Interviewer: What surface of the target does the binder cover?

Designer: A largely helical face of the bacterial antitoxin YdaS, along with neighbouring loops. All structures and outcomes here are model predictions, untested by experiment.

Interviewer: The target sequence is: MIAETKDPSLETHLETPADKCITAFGGVRALARALERNPSSVVRWRKPKDEGGSNGAVPSALQGRILAIAQARGLSLSAEDLILRTAGDWQLDA

The starting antibody Fv, numbered sequentially along each chain, is: VH: EVQLLESGGGLVQPGGSLRLSCAASGLTSYWYGMTWVRQAPGKGLEWVSGIYYFNGDTYYADSVKGRFTISRDNSKNTLYLQMNSLRAEDTAVYYCAKALRPFSAFEYWGQGTLVTVSS VL: DIQMTQSPSSLSASVGDRVTITCRSSQGVEDYLAWYQQKPEKAPQSLIYAADKLQSGVPSRFSGSGSGTDFTLTISNLQPEDFATYYCQQNIDFEFTFGGGTKVEIK

Backbone model:
């Protein structure tokens, strides 16, 4: 059994920086467009490292730019969101 | 188990209004994303509107923008769809659905509530 | 707007058959593609997410494949309970679209 077929209730209890950024910008394509990057590169952030991804981490080189754009657009995204995995609000009801 | 129960459907005249409710219960009453999906008689599924917990943003299909408003009452664990300026083409069974994780499929669905718009 | 085109619109097959349903998006959706099963008079149920990942509790005879614009749902060893309509759905952004559906009829 491989972790990639993951029980939805396990490893994904923590919301990753990539997911927070994607959600704040309104989707994969919206974030990719804001960064002037291919959507596939944004999708790769969410993938495990052994699949060429960063396991949910946002590239450090882009963190400042993402935050600046988010602030300019009034999006609810903090510097901590770009770095930390946190329990998503959807995990608090258990 | 998570359970979703829609209510508020019924017969309404064109130009009228209805408010649909979706009460959520169960151990995972919390949510990442919730949505309304409708299905006209004999037709396929059509996404209507969604709301996401992270930023509270709301999203609408073009066919309902300006007429429908999605909202949630956290104290009642209830999702709403306020439907104004109803048209005959809004006639459908309305389902609410819930996703527990970002960008996953909607894992939980209610049984639907029928809205009929006719004179 | 991302349009999702399913084919065929309907098919008939026998118990034990292998059937394949296709879904094509008008724009790239990467692997943000889900499949749902809907039986008459019932709400849809999730089968596949992320193009090829089986939802919990779904029999292994269901499988998904594809990425980008071309996706398939395959049902191996078709069973009587698989009589249903199947929908694909893209969810790359927060404005979703469904395919038109494929009705699977058991001979």
């Amino acid at each position: 059994m491989i972790a990639e077929t993951k029980d939805p209730s396990l490893e994904t209890h923590l919301e990753t920086p990539a997911d927070k950024c994607i959600t704040a910008f309104g989707g994969v394509r919206a974030l990719a467009r804001a960064l002037e990057r291919n959507p596939s590169s944004v999708v790769r952030w969410r993938k495990p490292k052994d699949e060429g991804g960063s396991n949910g981490a946002v590239p450090s080189a882009l963190q400042g730019r993402i935050l600046a754009i988010a602030q300019a657009r009034g999006l609810s995204l903090s510097a901590e969101d770009l770095i930390l995995r946190t329990a998503g609000d959807w995990q608090l009801d258990a | 188990e998570v359970q979703l129960l829609e209510s508020g459907g019924g017969l309404v005249q064109p130009g009228g209004s209805l408010r649909l409710s979706c009460a959520a219960s169960g151990l995972t009453s919390y949510w990442y994303g919730m949505t309304w999906v409708r299905q006209a008689p004999g037709k396929g599924l059509e996404w209507v509107s969604g709301i996401y917990y992270f930023n509270g943003d709301t999203y609408y299909a073009d066919s309902v923008k300006g007429r429908f408003t999605i909202s949630r009452d956290n104290s009642k664990n209830t999702l709403y769809l306020q439907m104004n300026s109803l048209r005959a083409e809004d006639t459908a069974v309305y389902y609410c659905a819930k996703a527990l994780r970002p960008f996953s499929a909607f894992e939980y669905w209610g049984q639907g509530t029928l809205v009929t718009v006719s004179s | 707007d991302i349009q999702m085109t399913q084919s065929p619109s309907s098919l008939s097959a026998s118990v034990g058959d292998r059937v394949t349903i296709t879904c094509r998006s008008s724009q790239g959706v990467e692997d943000y593609l889900a499949w749902y099963q809907q039986k008459p008079e019932k709400a849809p149920q999730s089968l596949i997410y992320a193009a090829d990942k089986l939802q919990s509790g779904v029999p292994s005879r269901f499988s998904g494949s594809g990425s980008g614009t071309d996706f398939t749902l395959t049902i191996s060893n078709l069973q009587p309970e698989d009589f249903a309509t199947y929908y694909c759905q893209q969810n790359i952004d927060f404005e979703f679209t469904f395919g038109g559906g494929t009705k699977v009829e058991i001979k």

The first variant combines heavy-chain p.Arg101Glu and p.Phe103Pro in CDR-H3. Arg101 rests against target Thr12, and Phe103 against target Ile22 and Arg46. How would you describe the impact on binding?

Designer: Strongly negative, the prediction says. No reliable pose emerges, so the new contacts are unknown. Charge reversal or proline's backbone constraint could each upset the loop.

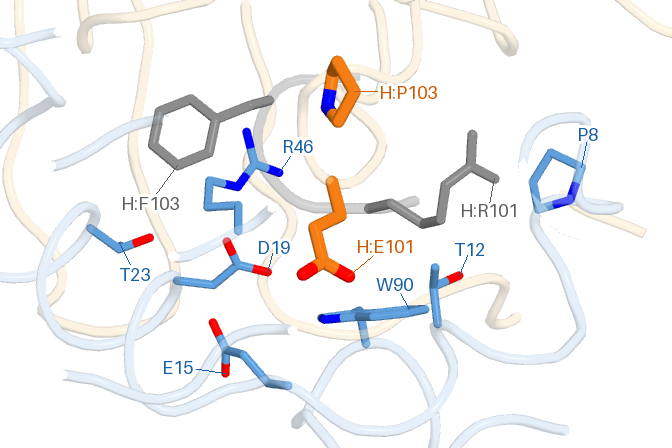
Heavy-chain p.Arg101Glu and p.Phe103Pro overlaid on the earlier pose near target Thr12 and Arg46, with old side chains gray, new ones orange and target residues blue. In every panel, a dashed line is a polar contact in that particular model; a bond that most other predictions lack is treated as absent in the text.

Interviewer: Do heavy-chain p.Phe54Glu and p.Arg101Tyr reduce binding? Phe54, in CDR-H2, lies against target Glu15, Lys20 and Thr23, while Arg101 meets Thr12.

Designer: Yes, predicted binding falls sharply, with no dependable pose. Putting an acid beside target Glu15 may be costly, but the swaps aren't tested separately.

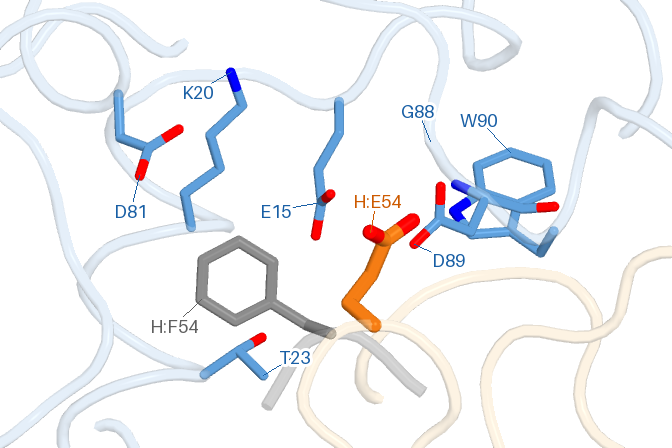
Heavy-chain p.Phe54Glu overlaid on the earlier pose near target Glu15, Lys20 and Thr23.

Interviewer: For my report, what is the expected effect of heavy-chain p.Tyr59Leu with light-chain p.Asp93Asn? Tyr59 grazes target Thr23 and Gly26. Asp93, in CDR-L3, touches target Gly27, hydrogen-bonds to the backbone of Val28 and Arg29, and salt-bridges Arg29.

Designer: They're expected to diminish binding greatly, and the pose is unresolved. Asparagine keeps the size but loses the charge, which may matter for those bonds.

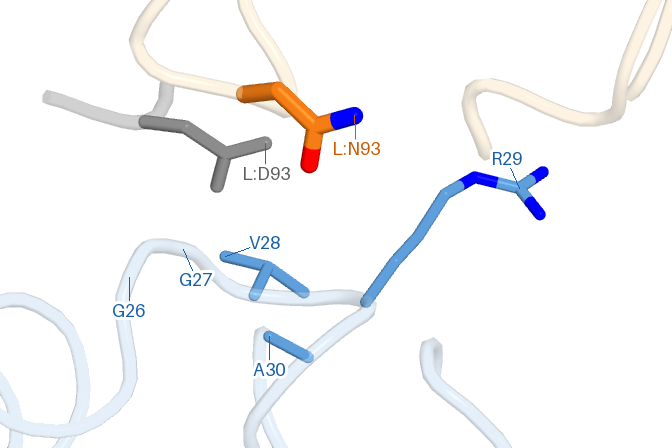
Light-chain p.Asp93Asn beside target Gly27, Val28 and Arg29.

Interviewer: Before I order heavy-chain p.Tyr53Asn with p.Phe103Glu, do they hurt binding? Tyr53 has no consistent contact; Phe103 meets target Ile22 and Arg46.

Designer: No, they're predicted to be essentially neutral, so the start remains the running best. Asn53 stays clear, and Glu103 keeps only Arg46. Favorable charge may offset the lost hydrophobic contact.

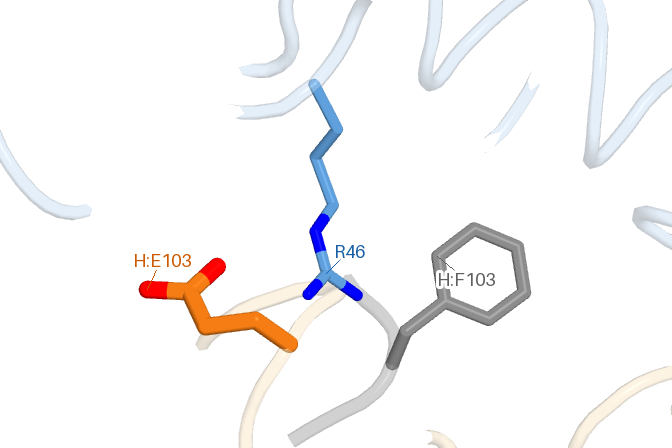
Heavy-chain p.Phe103Glu near target Arg46, with the old binder overlaid on the new pose.

Interviewer: Would I regret ordering heavy-chain p.Tyr30Thr with light-chain p.Asp93Tyr? Tyr30 has no lasting contact, while Asp93 bonds to target Val28 and Arg29.

Designer: Probably; modelled binding gets much worse, without a credible pose. I suspect position 93, where a bulky ring cannot reproduce the carboxylate's bonds.

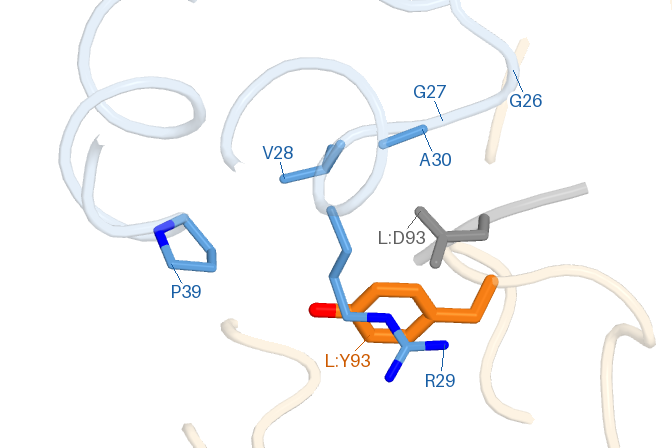
Light-chain p.Asp93Tyr overlaid on the earlier pose near target Val28 and Arg29.

Interviewer: How would you describe heavy-chain p.Arg101Met with light-chain p.Ile92Lys? Arg101 touches target Thr12. Ile92 nestles against target Val28 and Arg29, with a backbone-to-backbone hydrogen bond to Val28.

Designer: Very negative, most likely; the model finds no trustworthy pose. Lysine may be repelled by target Arg29, though losing heavy-chain Arg101 could also contribute.

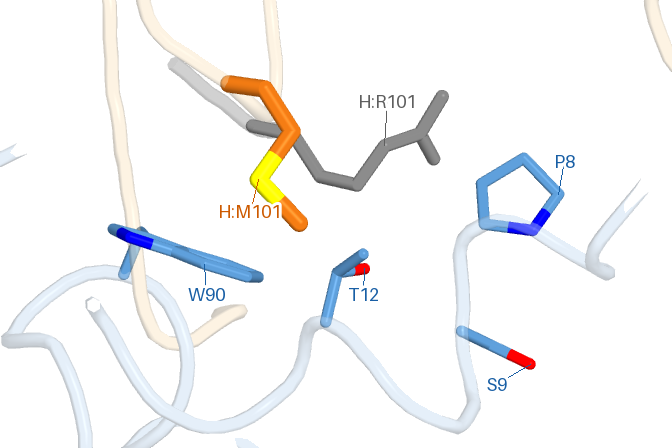
Heavy-chain p.Arg101Met overlaid on the earlier pose near target Thr12 and Trp90.

Interviewer: Does heavy-chain p.Phe103Gln with light-chain p.Asp93Tyr reduce binding? The old residues meet target Ile22 and Arg46, and Gly27 through Arg29, respectively.

Designer: Yes, heavily in the prediction, and the pose is again uncertain. Since heavy-chain position 103 can accept glutamate, the lost aspartate is the likelier cause.

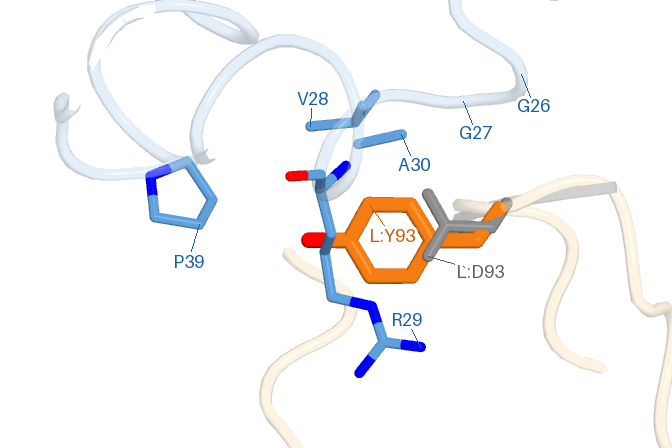
Light-chain p.Asp93Tyr overlaid on the earlier pose beside target Gly27, Val28 and Arg29.

Interviewer: What's the expected effect of heavy-chain p.Tyr30Phe and p.Phe54Val? Tyr30 sits clear, while Phe54 covers target Glu15, Lys20 and Thr23.

Designer: They're expected to diminish binding. Phe30 stays clear, and Val54 only brushes Glu15. The pose shifts, and heavy-chain Arg101 and Pro102 lose target Thr12 and Asp19. Valine is probably too short to span the patch.

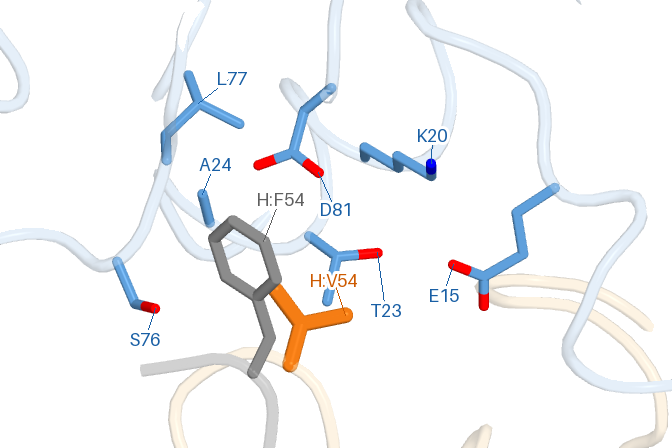
Heavy-chain p.Phe54Val near target Glu15, Lys20 and Thr23.

Interviewer: Before I order heavy-chain p.Trp31Phe with p.Pro102Leu, do they hurt? Trp31, in CDR-H1, has no stable contact; Pro102 rests on target Asp19.

Designer: No, they're predicted to help greatly, and this becomes the running best. Phe31 reaches target Glu15, and Leu102's backbone hydrogen-bonds to target Arg46. In the shifted pose, heavy-chain Arg101 trades Thr12 for a salt bridge with Asp19, despite nearing the like-charged Arg46. Removing proline may let the loop settle differently, but neither swap can take sole credit.

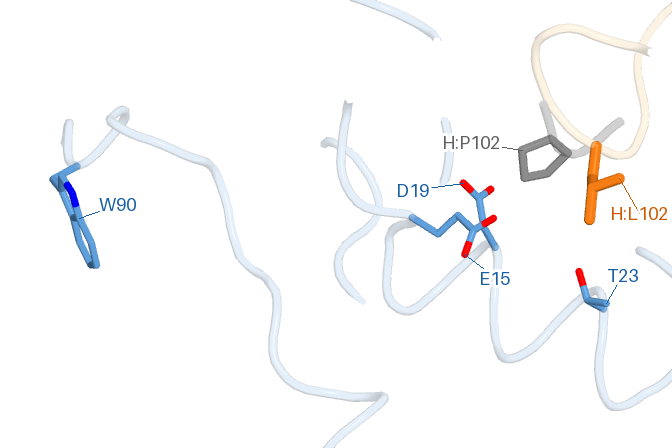
Heavy-chain p.Pro102Leu near target Glu15, Asp19 and Thr23.

Interviewer: On that background, would I regret heavy-chain p.Tyr52His with light-chain p.Tyr32Leu? Tyr52 leans on target Thr23. Tyr32, in CDR-L1, covers target Val28, Val43 and Arg46, hydrogen-bonding to the arginine.

Designer: Not really; predicted binding is about unchanged, and the running best stands. His52 skims Thr23, Leu32 keeps only Val28, and the Asp19 salt bridge goes. Heavy-chain Leu102 gains target Asp19 and Ile22, which may compensate.

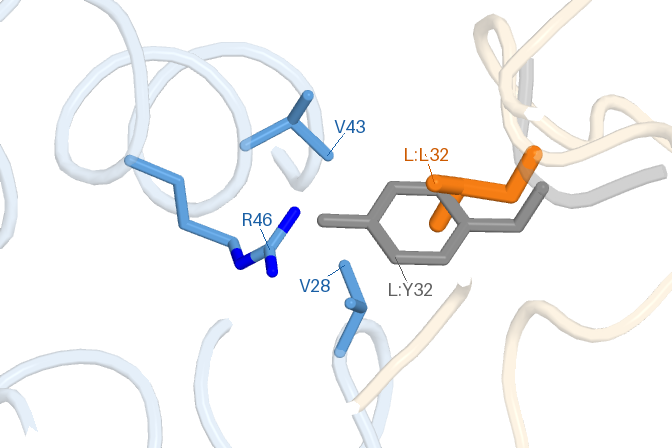
Light-chain p.Tyr32Leu near target Val28, Val43 and Arg46.

Interviewer: How would you describe heavy-chain p.Tyr52Leu with light-chain p.Ile92Glu? Tyr52 contacts target Thr23; Ile92 contacts Val28 and Arg29.

Designer: Strongly negative, as modelled. Leu52 scarcely reaches Thr23, while Glu92 salt-bridges Arg29 and bonds to the target backbone. The pose moves, breaking the Asp19 salt bridge and heavy-chain Tyr59's bond to Thr23. Similar losses accompany the previous, neutral variant, so the contacts don't fully explain this drop.

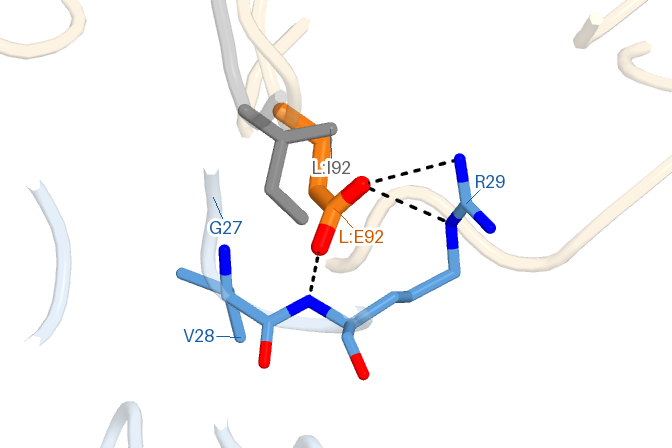
Light-chain p.Ile92Glu beside target Gly27, Val28 and Arg29.

Interviewer: Do heavy-chain p.Phe54Trp and p.Asp57Asn reduce binding? Phe54 now touches target Glu15 and Lys20, and Asp57 grazes target Ser76.

Designer: No, they increase predicted binding, giving a new running best. Trp54 keeps both contacts and adds target Asp81, while Asn57 still grazes Ser76. Heavy-chain Arg101 moves away from both Asp19 and Arg46. The broader ring plausibly covers more surface, though removing Asp57's charge could also help.

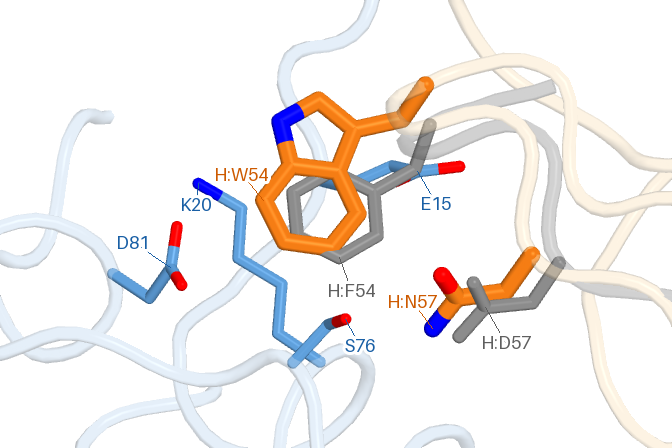
Heavy-chain p.Phe54Trp and p.Asp57Asn near target Glu15, Lys20, Ser76 and Asp81.

Interviewer: What's the expected effect of adding light-chain p.Tyr32Arg and p.Asp93Leu? Tyr32 meets target Val28, Val43 and Arg46. Asp93 now bonds to the backbone of target Val28, Arg29 and Ala30.

Designer: Binding is expected to diminish severely, with no convincing pose. Leucine's side chain cannot accept hydrogen bonds, and arginine probably clashes in charge with target Arg46.

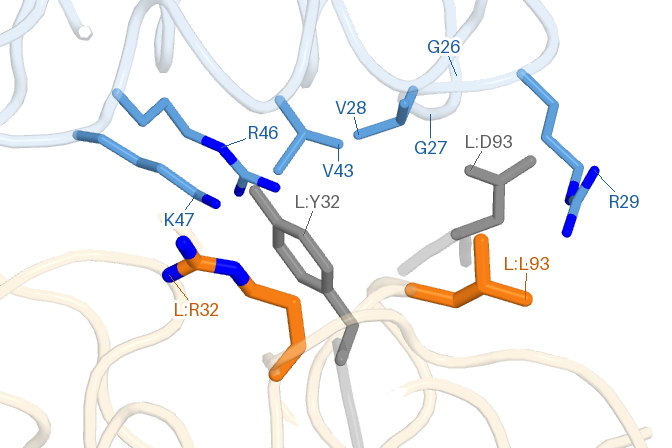
Light-chain p.Tyr32Arg and p.Asp93Leu near target Val28, Arg29, Val43 and Arg46.

Interviewer: Before I order heavy-chain p.Tyr52His with light-chain p.Tyr32Asp, do they hurt? Tyr52 rests on target Thr23; Tyr32 covers Val28 and Val43 and bonds to Arg46.

Designer: Yes, predicted binding suffers badly. His52 hydrogen-bonds to Thr23 and Asp32 salt-bridges Arg46, but both valine contacts vanish. Light-chain Gly28 and Ile92 also lose their backbone bonds to the target. Since His52 with Leu32 is tolerated on the earlier background, position 32 probably needs hydrophobic bulk.

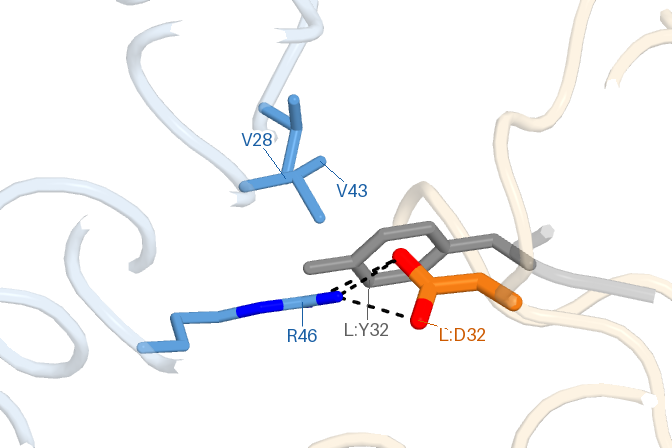
Light-chain p.Tyr32Asp near target Val28, Val43 and Arg46.

Interviewer: Would I regret heavy-chain p.Leu100Val with p.Phe103Leu? Leu100 has no persistent contact; Phe103 now lies across target Ile22, Thr23 and Gly27.

Designer: Probably; computed binding gets worse. Val100 brushes target His13, and Leu103 only skims Ile22, Val28 and Arg46. Heavy-chain Tyr52 and Tyr59 lose packing and a hydrogen bond at Thr23. The ring may steady this pose, although the starting design tolerates glutamate there.

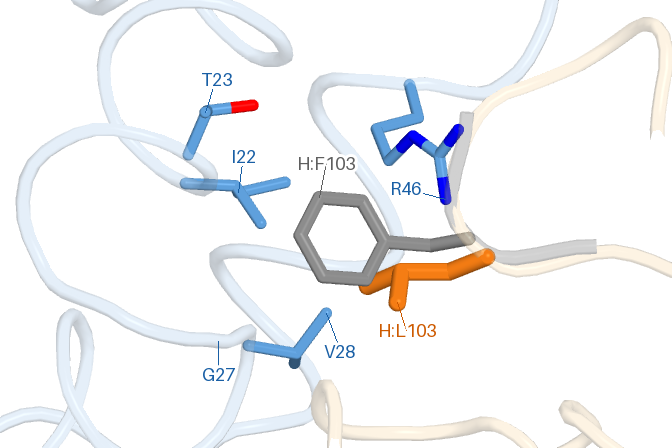
Heavy-chain p.Phe103Leu near target Ile22, Thr23, Gly27 and Arg46.

Interviewer: How would you describe heavy-chain p.Gly26Glu with light-chain p.Gly28Ser? Gly26 sits clear, and Gly28's backbone hydrogen-bonds to target Arg29.

Designer: Negative, the model suggests. Glu26 stays clear, Ser28 hardly meets Arg29, and light-chain Asp93 loses its bond to target Ala30. Glycine may allow a backbone shape that serine disfavors.

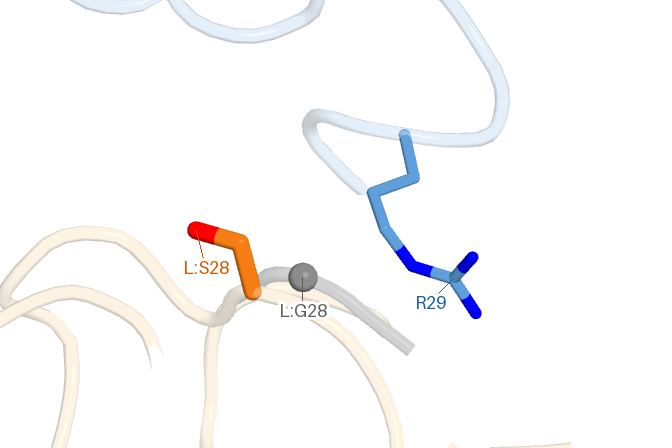
Light-chain p.Gly28Ser beside target Arg29.

Interviewer: Do heavy-chain p.Leu102Val and p.Glu107Gln reduce binding? Leu102's backbone bonds to target Arg46, and Glu107 has no regular contact.

Designer: No, predicted binding increases, and both swaps carry forward. Val102 keeps that bond and settles against target Asp19, while Gln107 stays clear. Heavy-chain Arg101 regains its Asp19 salt bridge, and heavy-chain Tyr32 reaches His13 and Glu15. The compact valine may seat the loop better, though the charge change could contribute.

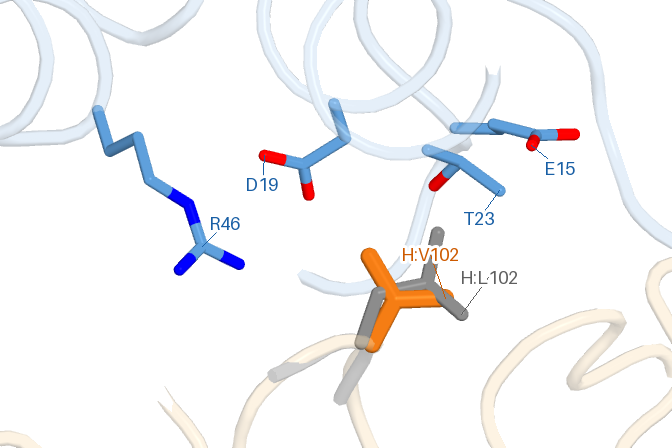
Heavy-chain p.Leu102Val near target Asp19 and Arg46.

Interviewer: Which design is best overall?

Designer: That one, with a confidently modelled interface and far better predicted binding than the start. It carries heavy-chain p.Trp31Phe, p.Phe54Trp, p.Asp57Asn, p.Pro102Val and p.Glu107Gln, with the light chain unchanged.

Its sequence is: VH: EVQLLESGGGLVQPGGSLRLSCAASGLTSYFYGMTWVRQAPGKGLEWVSGIYYWNGNTYYADSVKGRFTISRDNSKNTLYLQMNSLRAEDTAVYYCAKALRVFSAFQYWGQGTLVTVSS VL: DIQMTQSPSSLSASVGDRVTITCRSSQGVEDYLAWYQQKPEKAPQSLIYAADKLQSGVPSRFSGSGSGTDFTLTISNLQPEDFATYYCQQNIDFEFTFGGGTKVEIK

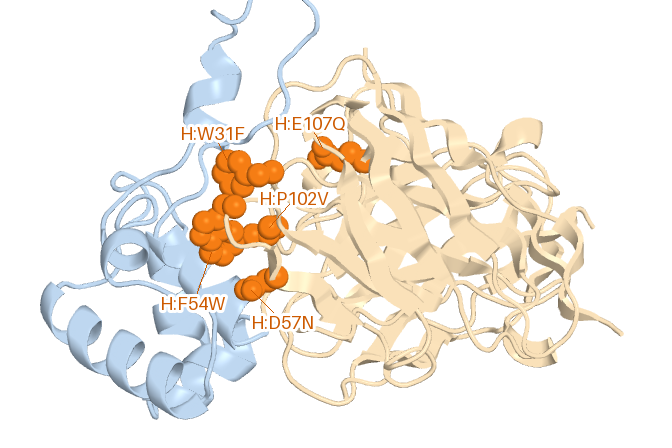
The final complex, with the target pale blue, the binder pale orange and side chains differing from the start as orange spheres.

Interviewer: So what does this target want from a binder?

Designer: The predictions favor a light chain that grips target Gly26 through Ala30, largely by its backbone. That means Asp93's carboxylate, Ile92, Phe94 and Gly28, plus a hydrophobic residue at light-chain position 32 against target Val28.

On the heavy chain, they favor a large aromatic at 54 over target Glu15 and Lys20, Tyr32 along His13 to Glu15, and Tyr52, Tyr59 and Phe103 around Thr23. Arg101 pairs with target Asp19, while a compact, non-proline residue at 102 bonds to Arg46 through its backbone.

They disfavor replacing light-chain Asp93 or heavy-chain Arg101, shrinking heavy-chain position 54, and charging light-chain positions 32 or 92, even where a salt bridge forms. Every swap comes paired with another, so these single-position preferences remain inferences.